# Fitting an antibody Fv to an acidic loop of a Luteibacter pilin

An aspartate, the last of three in a row on one loop, lies where the heavy and light chains of this antibody Fv meet their target. That target is the major type 1 subunit fimbrin (pilin) of Luteibacter. All structures and effects described here are computed, and none has been checked by experiment.

Target sequence: MKISTITLAIAITLGATSFTAGAADLDGTINFTGSLTTSTCLIEGKPPGQNLAKKDVDLGGVPIGKLATAGATAGDRGFSITIGGSGDTGCEDGKLARVGFDTSSPLLDTTTGRLNVDAGGATGVQIEVANQDDDKAIHMFTERSHPVVIANHTAVIPLIARYHSLGNPVAGTANSRIGFNVTFD

Starting Fv: VH: QVHLVQSGSELKKPGASVKVSCKASGYDFTIYVMKWVRQAPGQGLEWMGWIYPSAGITAYAQGFTGRFVFSLDTSVDTAFLEISSLKTEDTGIYYCATIVLRPENPDSNLLVYKDVWGRGTLVTVSS VL: QSVLTQPPSASGTPGQSVNISCSGSSSNIGSNYVYWYQQLPGTAPKLLIYRNNNRRSGVPDRFSGSKSDTSASLAISGLRSEDEADYYCATWDSSSDIMLFGGGTKLTVL

The predicted pose of the binder on its target:
Amino acid sequence: MKISTITLAIAITLGATSFTAGAADLDGTINFTGSLTTSTCLIEGKPPGQNLAKKDVDLGGVPIGKLATAGATAGDRGFSITIGGSGDTGCEDGKLARVGFDTSSPLLDTTTGRLNVDAGGATGVQIEVANQDDDKAIHMFTERSHPVVIANHTAVIPLIARYHSLGNPVAGTANSRIGFNVTFD
Amino acid sequence: QVHLVQSGSELKKPGASVKVSCKASGYDFTIYVMKWVRQAPGQGLEWMGWIYPSAGITAYAQGFTGRFVFSLDTSVDTAFLEISSLKTEDTGIYYCATIVLRPENPDSNLLVYKDVWGRGTLVTVSS
Amino acid sequence: QSVLTQPPSASGTPGQSVNISCSGSSSNIGSNYVYWYQQLPGTAPKLLIYRNNNRRSGVPDRFSGSKSDTSASLAISGLRSEDEADYYCATWDSSSDIMLFGGGTKLTVL
Repeated sequence: MKISTITLAIAITLGATSFTAGAADLDGTINFTGSLTTSTCLIEGKPPGQNLAKKDVDLGGVPIGKLATAGATAGDRGFSITIGGSGDTGCEDGKLARVGFDTSSPLLDTTTGRLNVDAGGATGVQIEVANQDDDKAIHMFTERSHPVVIANHTAVIPLIARYHSLGNPVAGTANSRIGFNVTFD
Repeated sequence: QVHLVQSGSELKKPGASVKVSCKASGYDFTIYVMKWVRQAPGQGLEWMGWIYPSAGITAYAQGFTGRFVFSLDTSVDTAFLEISSLKTEDTGIYYCATIVLRPENPDSNLLVYKDVWGRGTLVTVSS
Repeated sequence: QSVLTQPPSASGTPGQSVNISCSGSSSNIGSNYVYWYQQLPGTAPKLLIYRNNNRRSGVPDRFSGSKSDTSASLAISGLRSEDEADYYCATWDSSSDIMLFGGGTKLTVL
């Protein structure tokens, strides 16, 4: 005689097996990527929404001694993201443009808002991005850049990249990357 | 090089207005925030707020929302602070300040921020 | 209301060391870079230390900055008479979206 179903009795006896019942196995994942924009602005001279824009920033070599103490910084490099252009009439004047960052990026440290570098190179260092206008660091997980108004169909968003020490740095290559998008207000 | 040149001293009566100017030179005025700082006689520095030319956005610290107005004339790279309905407690030195990214040395590929302050404008409000 | 607290005064004799503290909160010192300014009598303030512990070009290495948790410190070793000035800490306050100055510390070199 069944006092209860074997499944129910076994589940009561095992106590912590609730994660198996009713779950379905997945056959795969479909990834959707893209963006919605209120503007037709070129991004670094490329059409928006297709991840075509690329900005390379060479921080150069920095003596490791400049990064010896945790929180030390060095290797500041100015760079910018150009939105629109003089012939880009679809890039509407008067809107505020900001750079946002891909918060799912593998090298993004979501706690510090800075980038880790590729494995096998330098250790004890991250890459920081800041607003050039006031040196305010951008937490790339939670924040966007400061805005720039579009004028003459163009906005140029000035930024800084630099090394940030976590303490006890070890010399090596210090390459990193992050996806970005431009948003408009 | 980078300069912030402020307008001269002002002597005003209570209830009047004053407009302090801050002319920038030697850098791209539009891409750097301009800050305003007050120092009352014998007192410390008070951050009044900032204006960002590239966004046309201002921010005012608590206590400076109302009679204090920041503005710009980008055709002559000049920032302005206007104080209306002056009170005797508005007496003090008013500084404009910015930071500008520059090469560490003329031939260096390393960049550092240069701290730049105006000399200050003394505003005296007395009856 | 967010405040950066500094001692109103500090003193030392030539050759000694002094520390000037700056106390804040998690919304300012705890999450943002700290800057230190020197103001000599009758002059505009001058940046000494930026981003916690980085010296401006031309600032002697006897000036150093540090930060731990919600507090920052300016250390001056080998005191000289020309170090007699007012010193201010400053940082961004994320809770109110403004910059803060400390109340300032008057350093006297005896």

The aspartate is target Asp135, following Asp133 and Asp134. Numbering runs sequentially along each chain, with no antibody scheme. Each mutant is made from and compared with the template, the best design so far.

## 1. Heavy Ser54Phe and Asn109Trp

Heavy Ser54, in CDR-H2, rests on target Val148 and shares a backbone hydrogen bond with Val149, while heavy Asn109, in CDR-H3, makes a backbone hydrogen bond to target Arg77. Replacing them with phenylalanine and tryptophan is expected to reduce affinity sharply. The mutant finds no reliable binding position. Bulky rings may crowd these close backbone approaches, though neither change can be blamed individually.

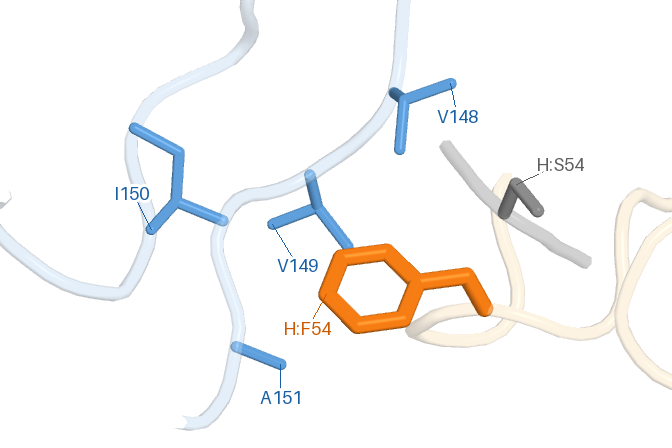
Heavy Ser54Phe overlaid on the template pose near target Val148 and Val149, with the old side chain gray, the new one orange and target residues blue. In every panel, a dashed line is a polar contact in that particular model; some don't hold up in repeat predictions, and the text doesn't count them.

## 2. Heavy Val33Pro

In CDR-H1, heavy Val33 lies against target Asp133 and Asp134 and pairs its backbone with that of Asp133. A large loss of affinity is expected with proline, and the docking becomes uncertain. Proline has no amide hydrogen and restricts the backbone, so it probably disrupts that pairing.

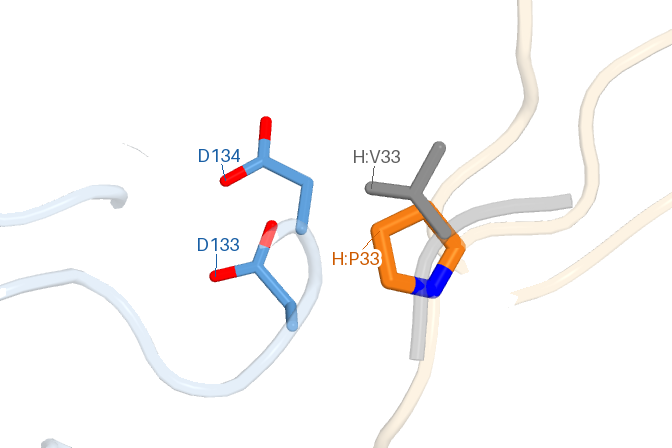
Heavy Val33Pro overlaid on the template pose beside target Asp133 and Asp134.

## 3. Heavy Val33 restored, light Tyr35Leu

Light Tyr35, in CDR-L1, hydrogen-bonds to target Asp135. Leucine here is expected to reduce affinity greatly, and no convincing complex forms. The likely cost is leaving a carboxylate beside a hydrocarbon that cannot donate a hydrogen bond.

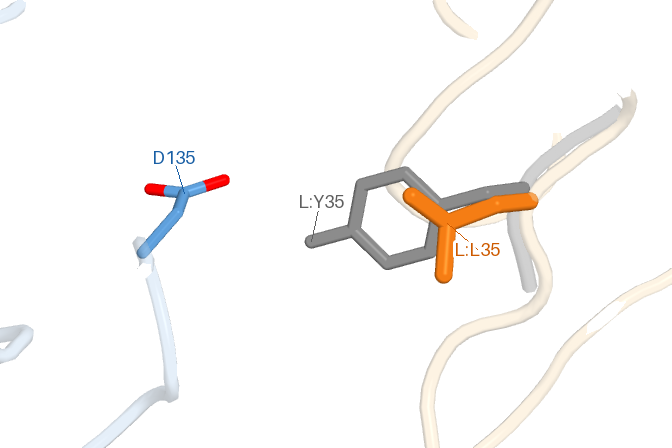
Light Tyr35Leu overlaid on the template pose beside target Asp135.

## 4. Light Arg51Asp

From CDR-L2, light Arg51 forms salt bridges with target Asp76 and Asp135 and a hydrogen bond with Thr73, while lying against the like-charged Arg162. Reversing its charge is expected to reduce affinity severely. The Fv has no settled placement, presumably because attraction to the aspartates turns into repulsion, outweighing any benefit near Arg162.

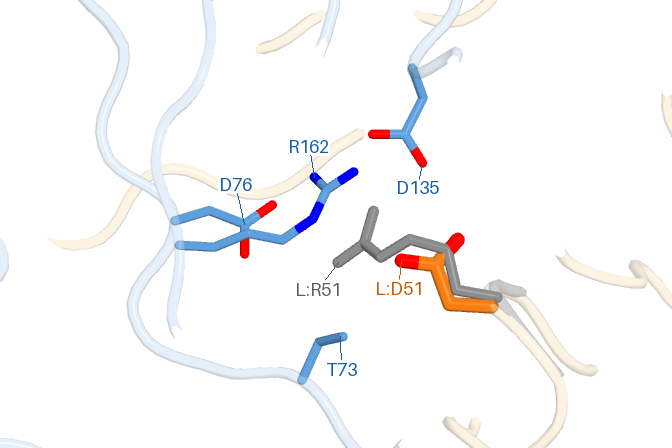
Light Arg51Asp overlaid on the template pose among target Thr73, Asp76, Asp135 and Arg162.

## 5. Light Tyr33Phe

Light Tyr33, in CDR-L1, leans on target Glu128 and His164 and hydrogen-bonds to both. Phenylalanine removes only the hydroxyl. Expected affinity falls steeply, and the pose becomes unreliable. Since the ring remains, the hydroxyl's hydrogen bonds appear to be what matters.

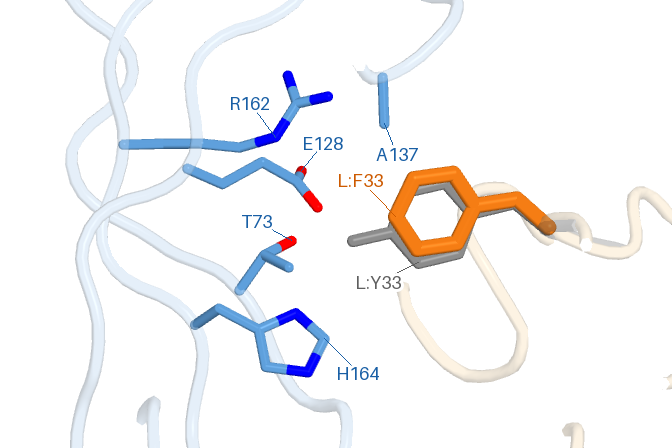
Light Tyr33Phe overlaid on the template pose near target Glu128 and His164.

## 6. Heavy Tyr113Arg

Heavy Tyr113, in CDR-H3, touches target Gln132, Asp135 and Ile160 and hydrogen-bonds to the backbone of Asn131 and Gln132. Arginine is expected to reduce affinity heavily, leaving no dependable pose. Despite the nearby aspartate, a flexible cation may be a poor substitute for a ring beside hydrophobic Ile160 and positive Arg162.

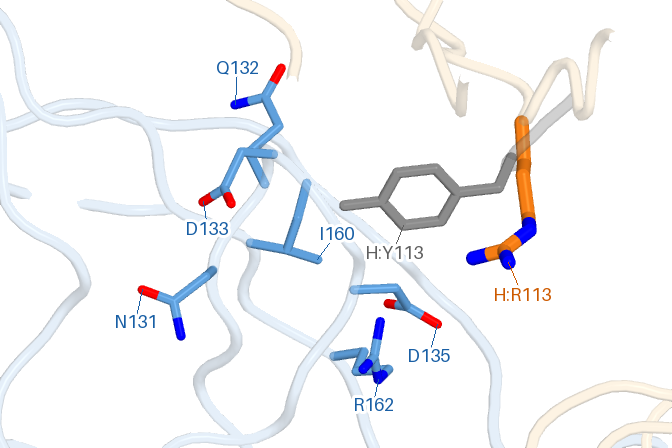
Heavy Tyr113Arg overlaid on the template pose near target Gln132, Asp135, Ile160 and Arg162.

## 7. Heavy Tyr32Leu

Heavy Tyr32, in CDR-H1, covers target Gln132 and Asp133 and hydrogen-bonds to the glutamine. With leucine, a major reduction in affinity is expected. No trustworthy arrangement emerges, perhaps because leucine offers this polar stretch neither a flat ring nor a hydrogen-bonding group.

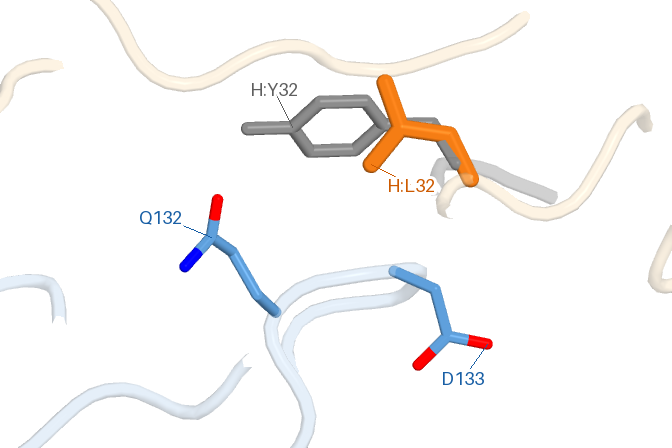
Heavy Tyr32Leu beside target Gln132 and Asp133.

## 8. Heavy Ser54Ala and Ala55Ser

These changes swap neighbors in CDR-H2, where heavy Ser54 meets target Val148 and Val149 and heavy Ala55 sits on target Pro147. The swap is expected to enhance affinity, and the mutant becomes the template.

Ala54 keeps the contact with Val148 and the backbone bond to Val149, and Ser55 still sits on Pro147. Alanine may suit the nonpolar valine better, but the unchanged contacts do not explain the gain or show which change supplies it.

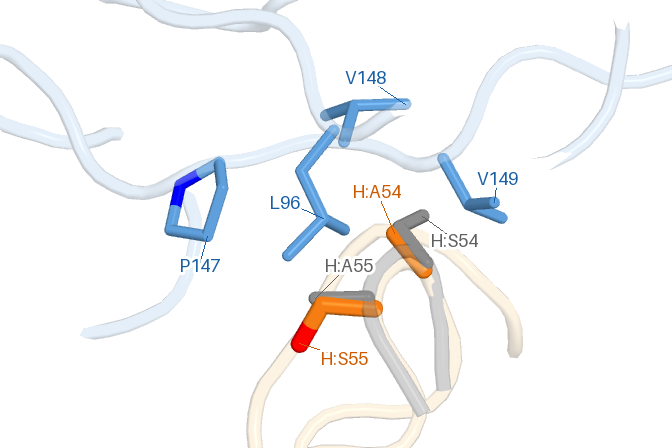
Heavy Ser54Ala and Ala55Ser near target Pro147, Val148 and Val149.

## 9. Heavy Tyr113Arg on the new template

Heavy Tyr113 now contacts target Asp135 and Ile160 and hydrogen-bonds to the Gln132 backbone. Arginine is expected to reduce affinity greatly here too, again without a credible pose. The repeat suggests a local mismatch that the CDR-H2 swap cannot offset.

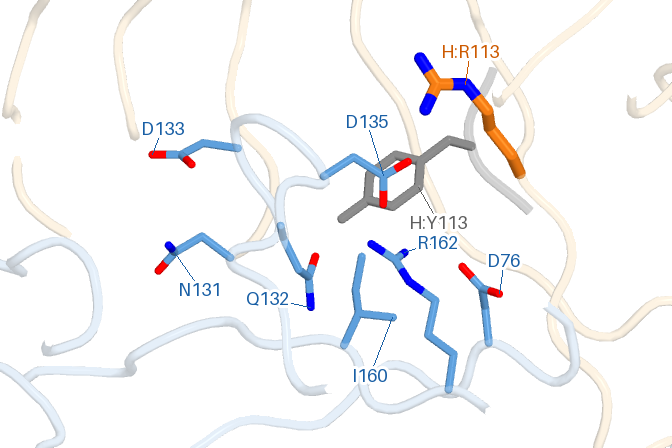
Heavy Tyr113Arg near target Gln132, Asp135, Ile160 and Arg162.

## 10. Light Arg51Lys and Asn53Tyr

Light Arg51 bridges target Asp76 and Asp135, whereas light Asn53, also in CDR-L2, only grazes the target from Thr69 to Ala72. Lysine and tyrosine together are expected to reduce affinity drastically, and the complex is poorly defined. Lysine keeps the charge but may lack the reach and broad bonding surface of arginine. The added tyrosine could equally be responsible.

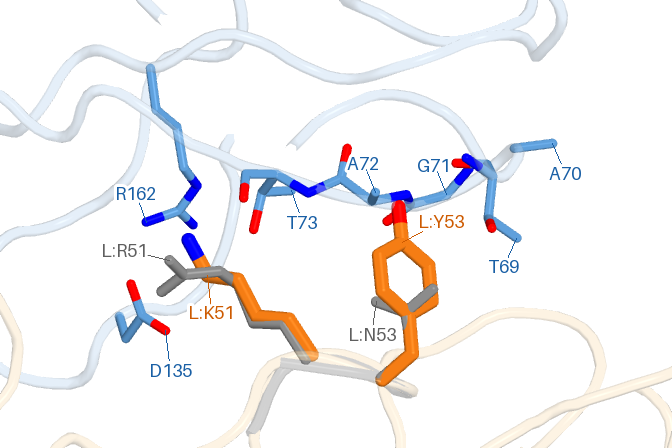
Light Arg51Lys and Asn53Tyr overlaid on the template pose near target Thr69 to Thr73, Asp135 and Arg162.

## 11. Heavy Tyr32Lys and Leu101Asn

Heavy Tyr32 lies over target Gln132 and Asp133, and heavy Leu101, in CDR-H3, rests on Gln132 and Ile160. Lysine and asparagine at these positions are expected to reduce affinity, though less than the earlier losses.

Lys32 still touches Asp133 and hydrogen-bonds to the Gln132 backbone, which leucine's side chain could not do. Asn101 scarcely reaches its partners, and heavy Leu111 gains contact with Ile160. Heavy Ile99 loses Asp134, and the hydrogen bonds from heavy Tyr113 to Gln132 and light Tyr35 to Asp135 disappear. The center seems to loosen, through either change or both.

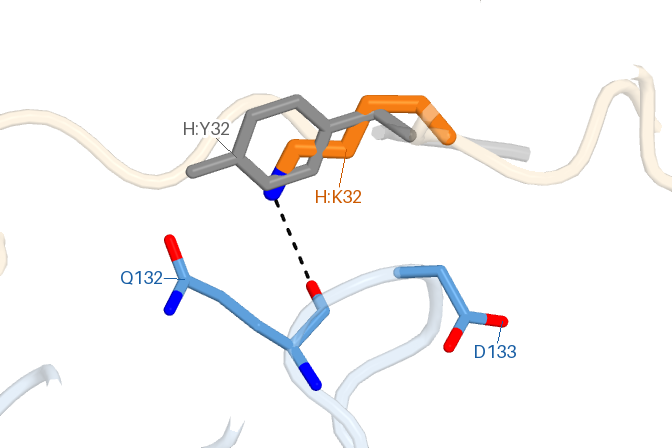
Heavy Tyr32Lys beside target Gln132 and Asp133.

## 12. Heavy Tyr52Arg

Heavy Tyr52, in CDR-H2, lies against target Asp133 without a polar bond. Arginine is expected to enhance affinity substantially and is carried into the template.

Arg52 forms salt bridges with Asp133 and Asp134 and both touches and hydrogen-bonds to target His146, although heavy Val33 packs less against Asp133. The gain probably comes from giving the adjacent carboxylates a positive partner in place of a neutral ring.

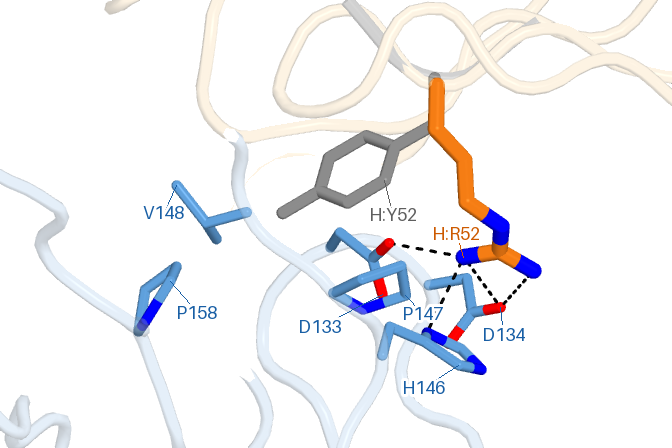
Heavy Tyr52Arg among target Asp133, Asp134 and His146.

## 13. Light Asn54Ser

In this template, light Asn54 of CDR-L2 hydrogen-bonds to target Thr73. Shortening it to serine is expected to leave affinity about the same, so asparagine stays. Ser54 has no persistent target contact, and heavy Leu111 loses its packing against Asp76. The hydrogen bond evidently contributes little.

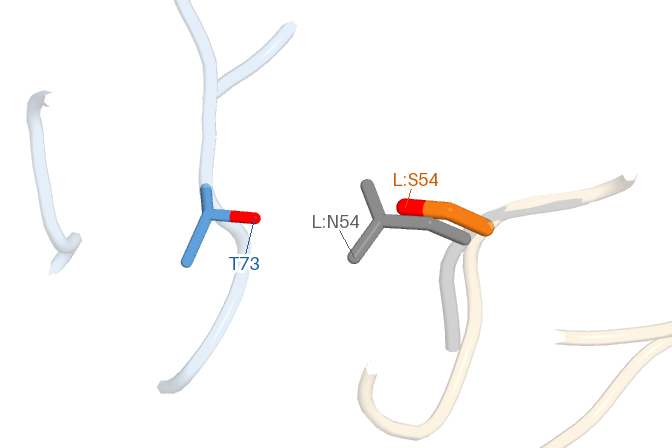
Light Asn54Ser beside target Thr73.

## 14. Heavy Leu110Gln

Heavy Leu110, in CDR-H3, brushes target Lys66, Gly75, Asp76 and Arg77. No appreciable shift in affinity is expected from glutamine, and the template is unchanged. Gln110 only skims Gly75 and Asp76, so the position is probably too loosely engaged for polarity to matter.

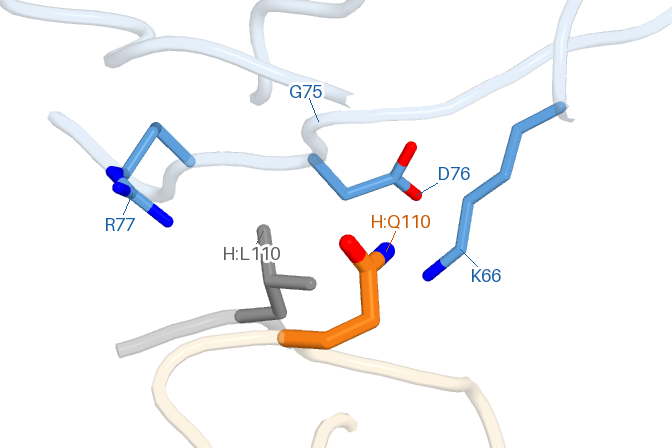
Heavy Leu110Gln near target Lys66, Gly75, Asp76 and Arg77.

## 15. Heavy Leu111Val

Next along, heavy Leu111 lies on target Asp76 and Arg77 and shares a backbone hydrogen bond with Asp76. Expected affinity holds steady with valine, which is not adopted. Val111 preserves these interactions, and heavy Asn109 and Leu110 settle against Arg77. The backbone bond may count for more than side-chain length.

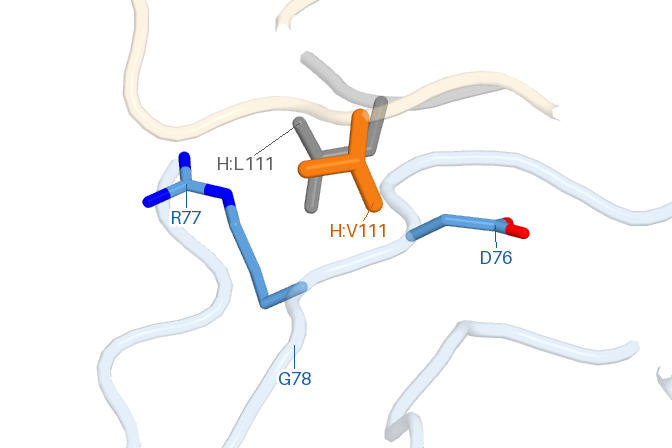
Heavy Leu111Val beside target Asp76 and Arg77.

## 16. Light Ser94Val

Light Ser94, in CDR-L3, makes glancing contact with target Lys136. Valine is expected to be roughly neutral for affinity, and serine is retained. Val94 makes no lasting contact. Light Asp97 gains a salt bridge to Lys136 while heavy Leu111 loses packing on Asp76, shifts that may be minor or may cancel.

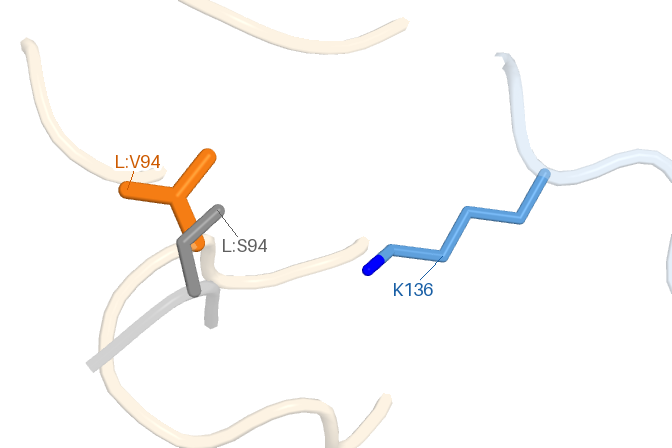
Light Ser94Val beside target Lys136.

## 17. Heavy Leu101Phe

Heavy Leu101 sits against target Gln132 and Ile160. Enlarging it to phenylalanine is expected to enhance affinity, and the change is kept.

Phe101 holds both contacts and extends to Asp76 and Asp135. Heavy Asn109 gains packing on Arg77 as Leu111 gives it up, and heavy Tyr113 loses its bond to the Gln132 backbone. The ring likely fills space that leucine leaves open, consistent with the poor reach of asparagine in mutant 11.

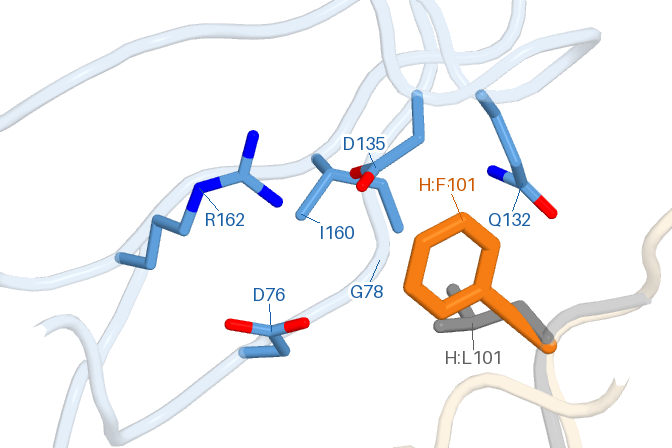
Heavy Leu101Phe among target Asp76, Gln132, Asp135 and Ile160.

## What this target wants

The best design combines heavy Tyr52Arg, Ser54Ala, Ala55Ser and Leu101Phe with the original light chain. Its interface is confidently modelled, and its expected affinity is far above that of the start.

Final Fv: VH: QVHLVQSGSELKKPGASVKVSCKASGYDFTIYVMKWVRQAPGQGLEWMGWIRPASGITAYAQGFTGRFVFSLDTSVDTAFLEISSLKTEDTGIYYCATIVFRPENPDSNLLVYKDVWGRGTLVTVSS VL: QSVLTQPPSASGTPGQSVNISCSGSSSNIGSNYVYWYQQLPGTAPKLLIYRNNNRRSGVPDRFSGSKSDTSASLAISGLRSEDEADYYCATWDSSSDIMLFGGGTKLTVL

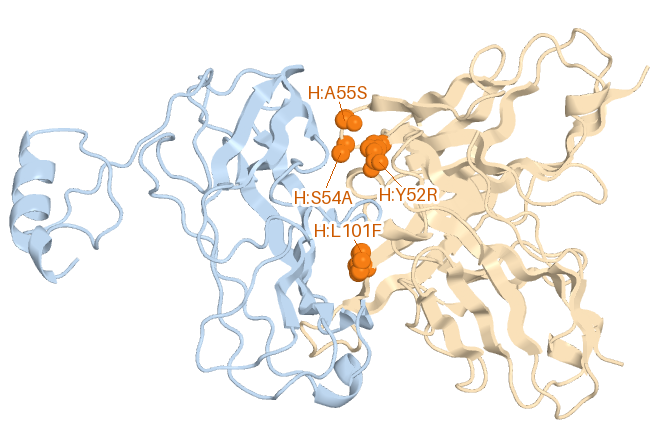
The final complex, with the target pale blue, the Fv pale orange and side chains that differ from the start as orange spheres.

The predictions favor well-placed partners for the target's acidic residues: arginine at heavy 52 for Asp133 and Asp134, arginine at light 51 for Asp76 and Asp135, and tyrosines at light 35 for Asp135 and light 33 for Glu128 and His164. They also favor aromatic rings around Gln132 and Asp135, with tyrosine at heavy 32 and 113 and phenylalanine at heavy 101, which also covers Ile160. Small residues at heavy 54 and 55 suit the stretch from Pro147 to Val149. Light 54 and 94 and heavy 110 and 111 tolerate the changes tried, without gain.

The predictions argue against proline at heavy 33, a negative charge at light 51, and nonpolar replacements for the tyrosines at heavy 32 and light 33 and 35. Paired bulky rings at heavy 54 and 109 also fare badly. Positive charge needs the right location: arginine is favored at heavy 52 but strongly disfavored at heavy 113.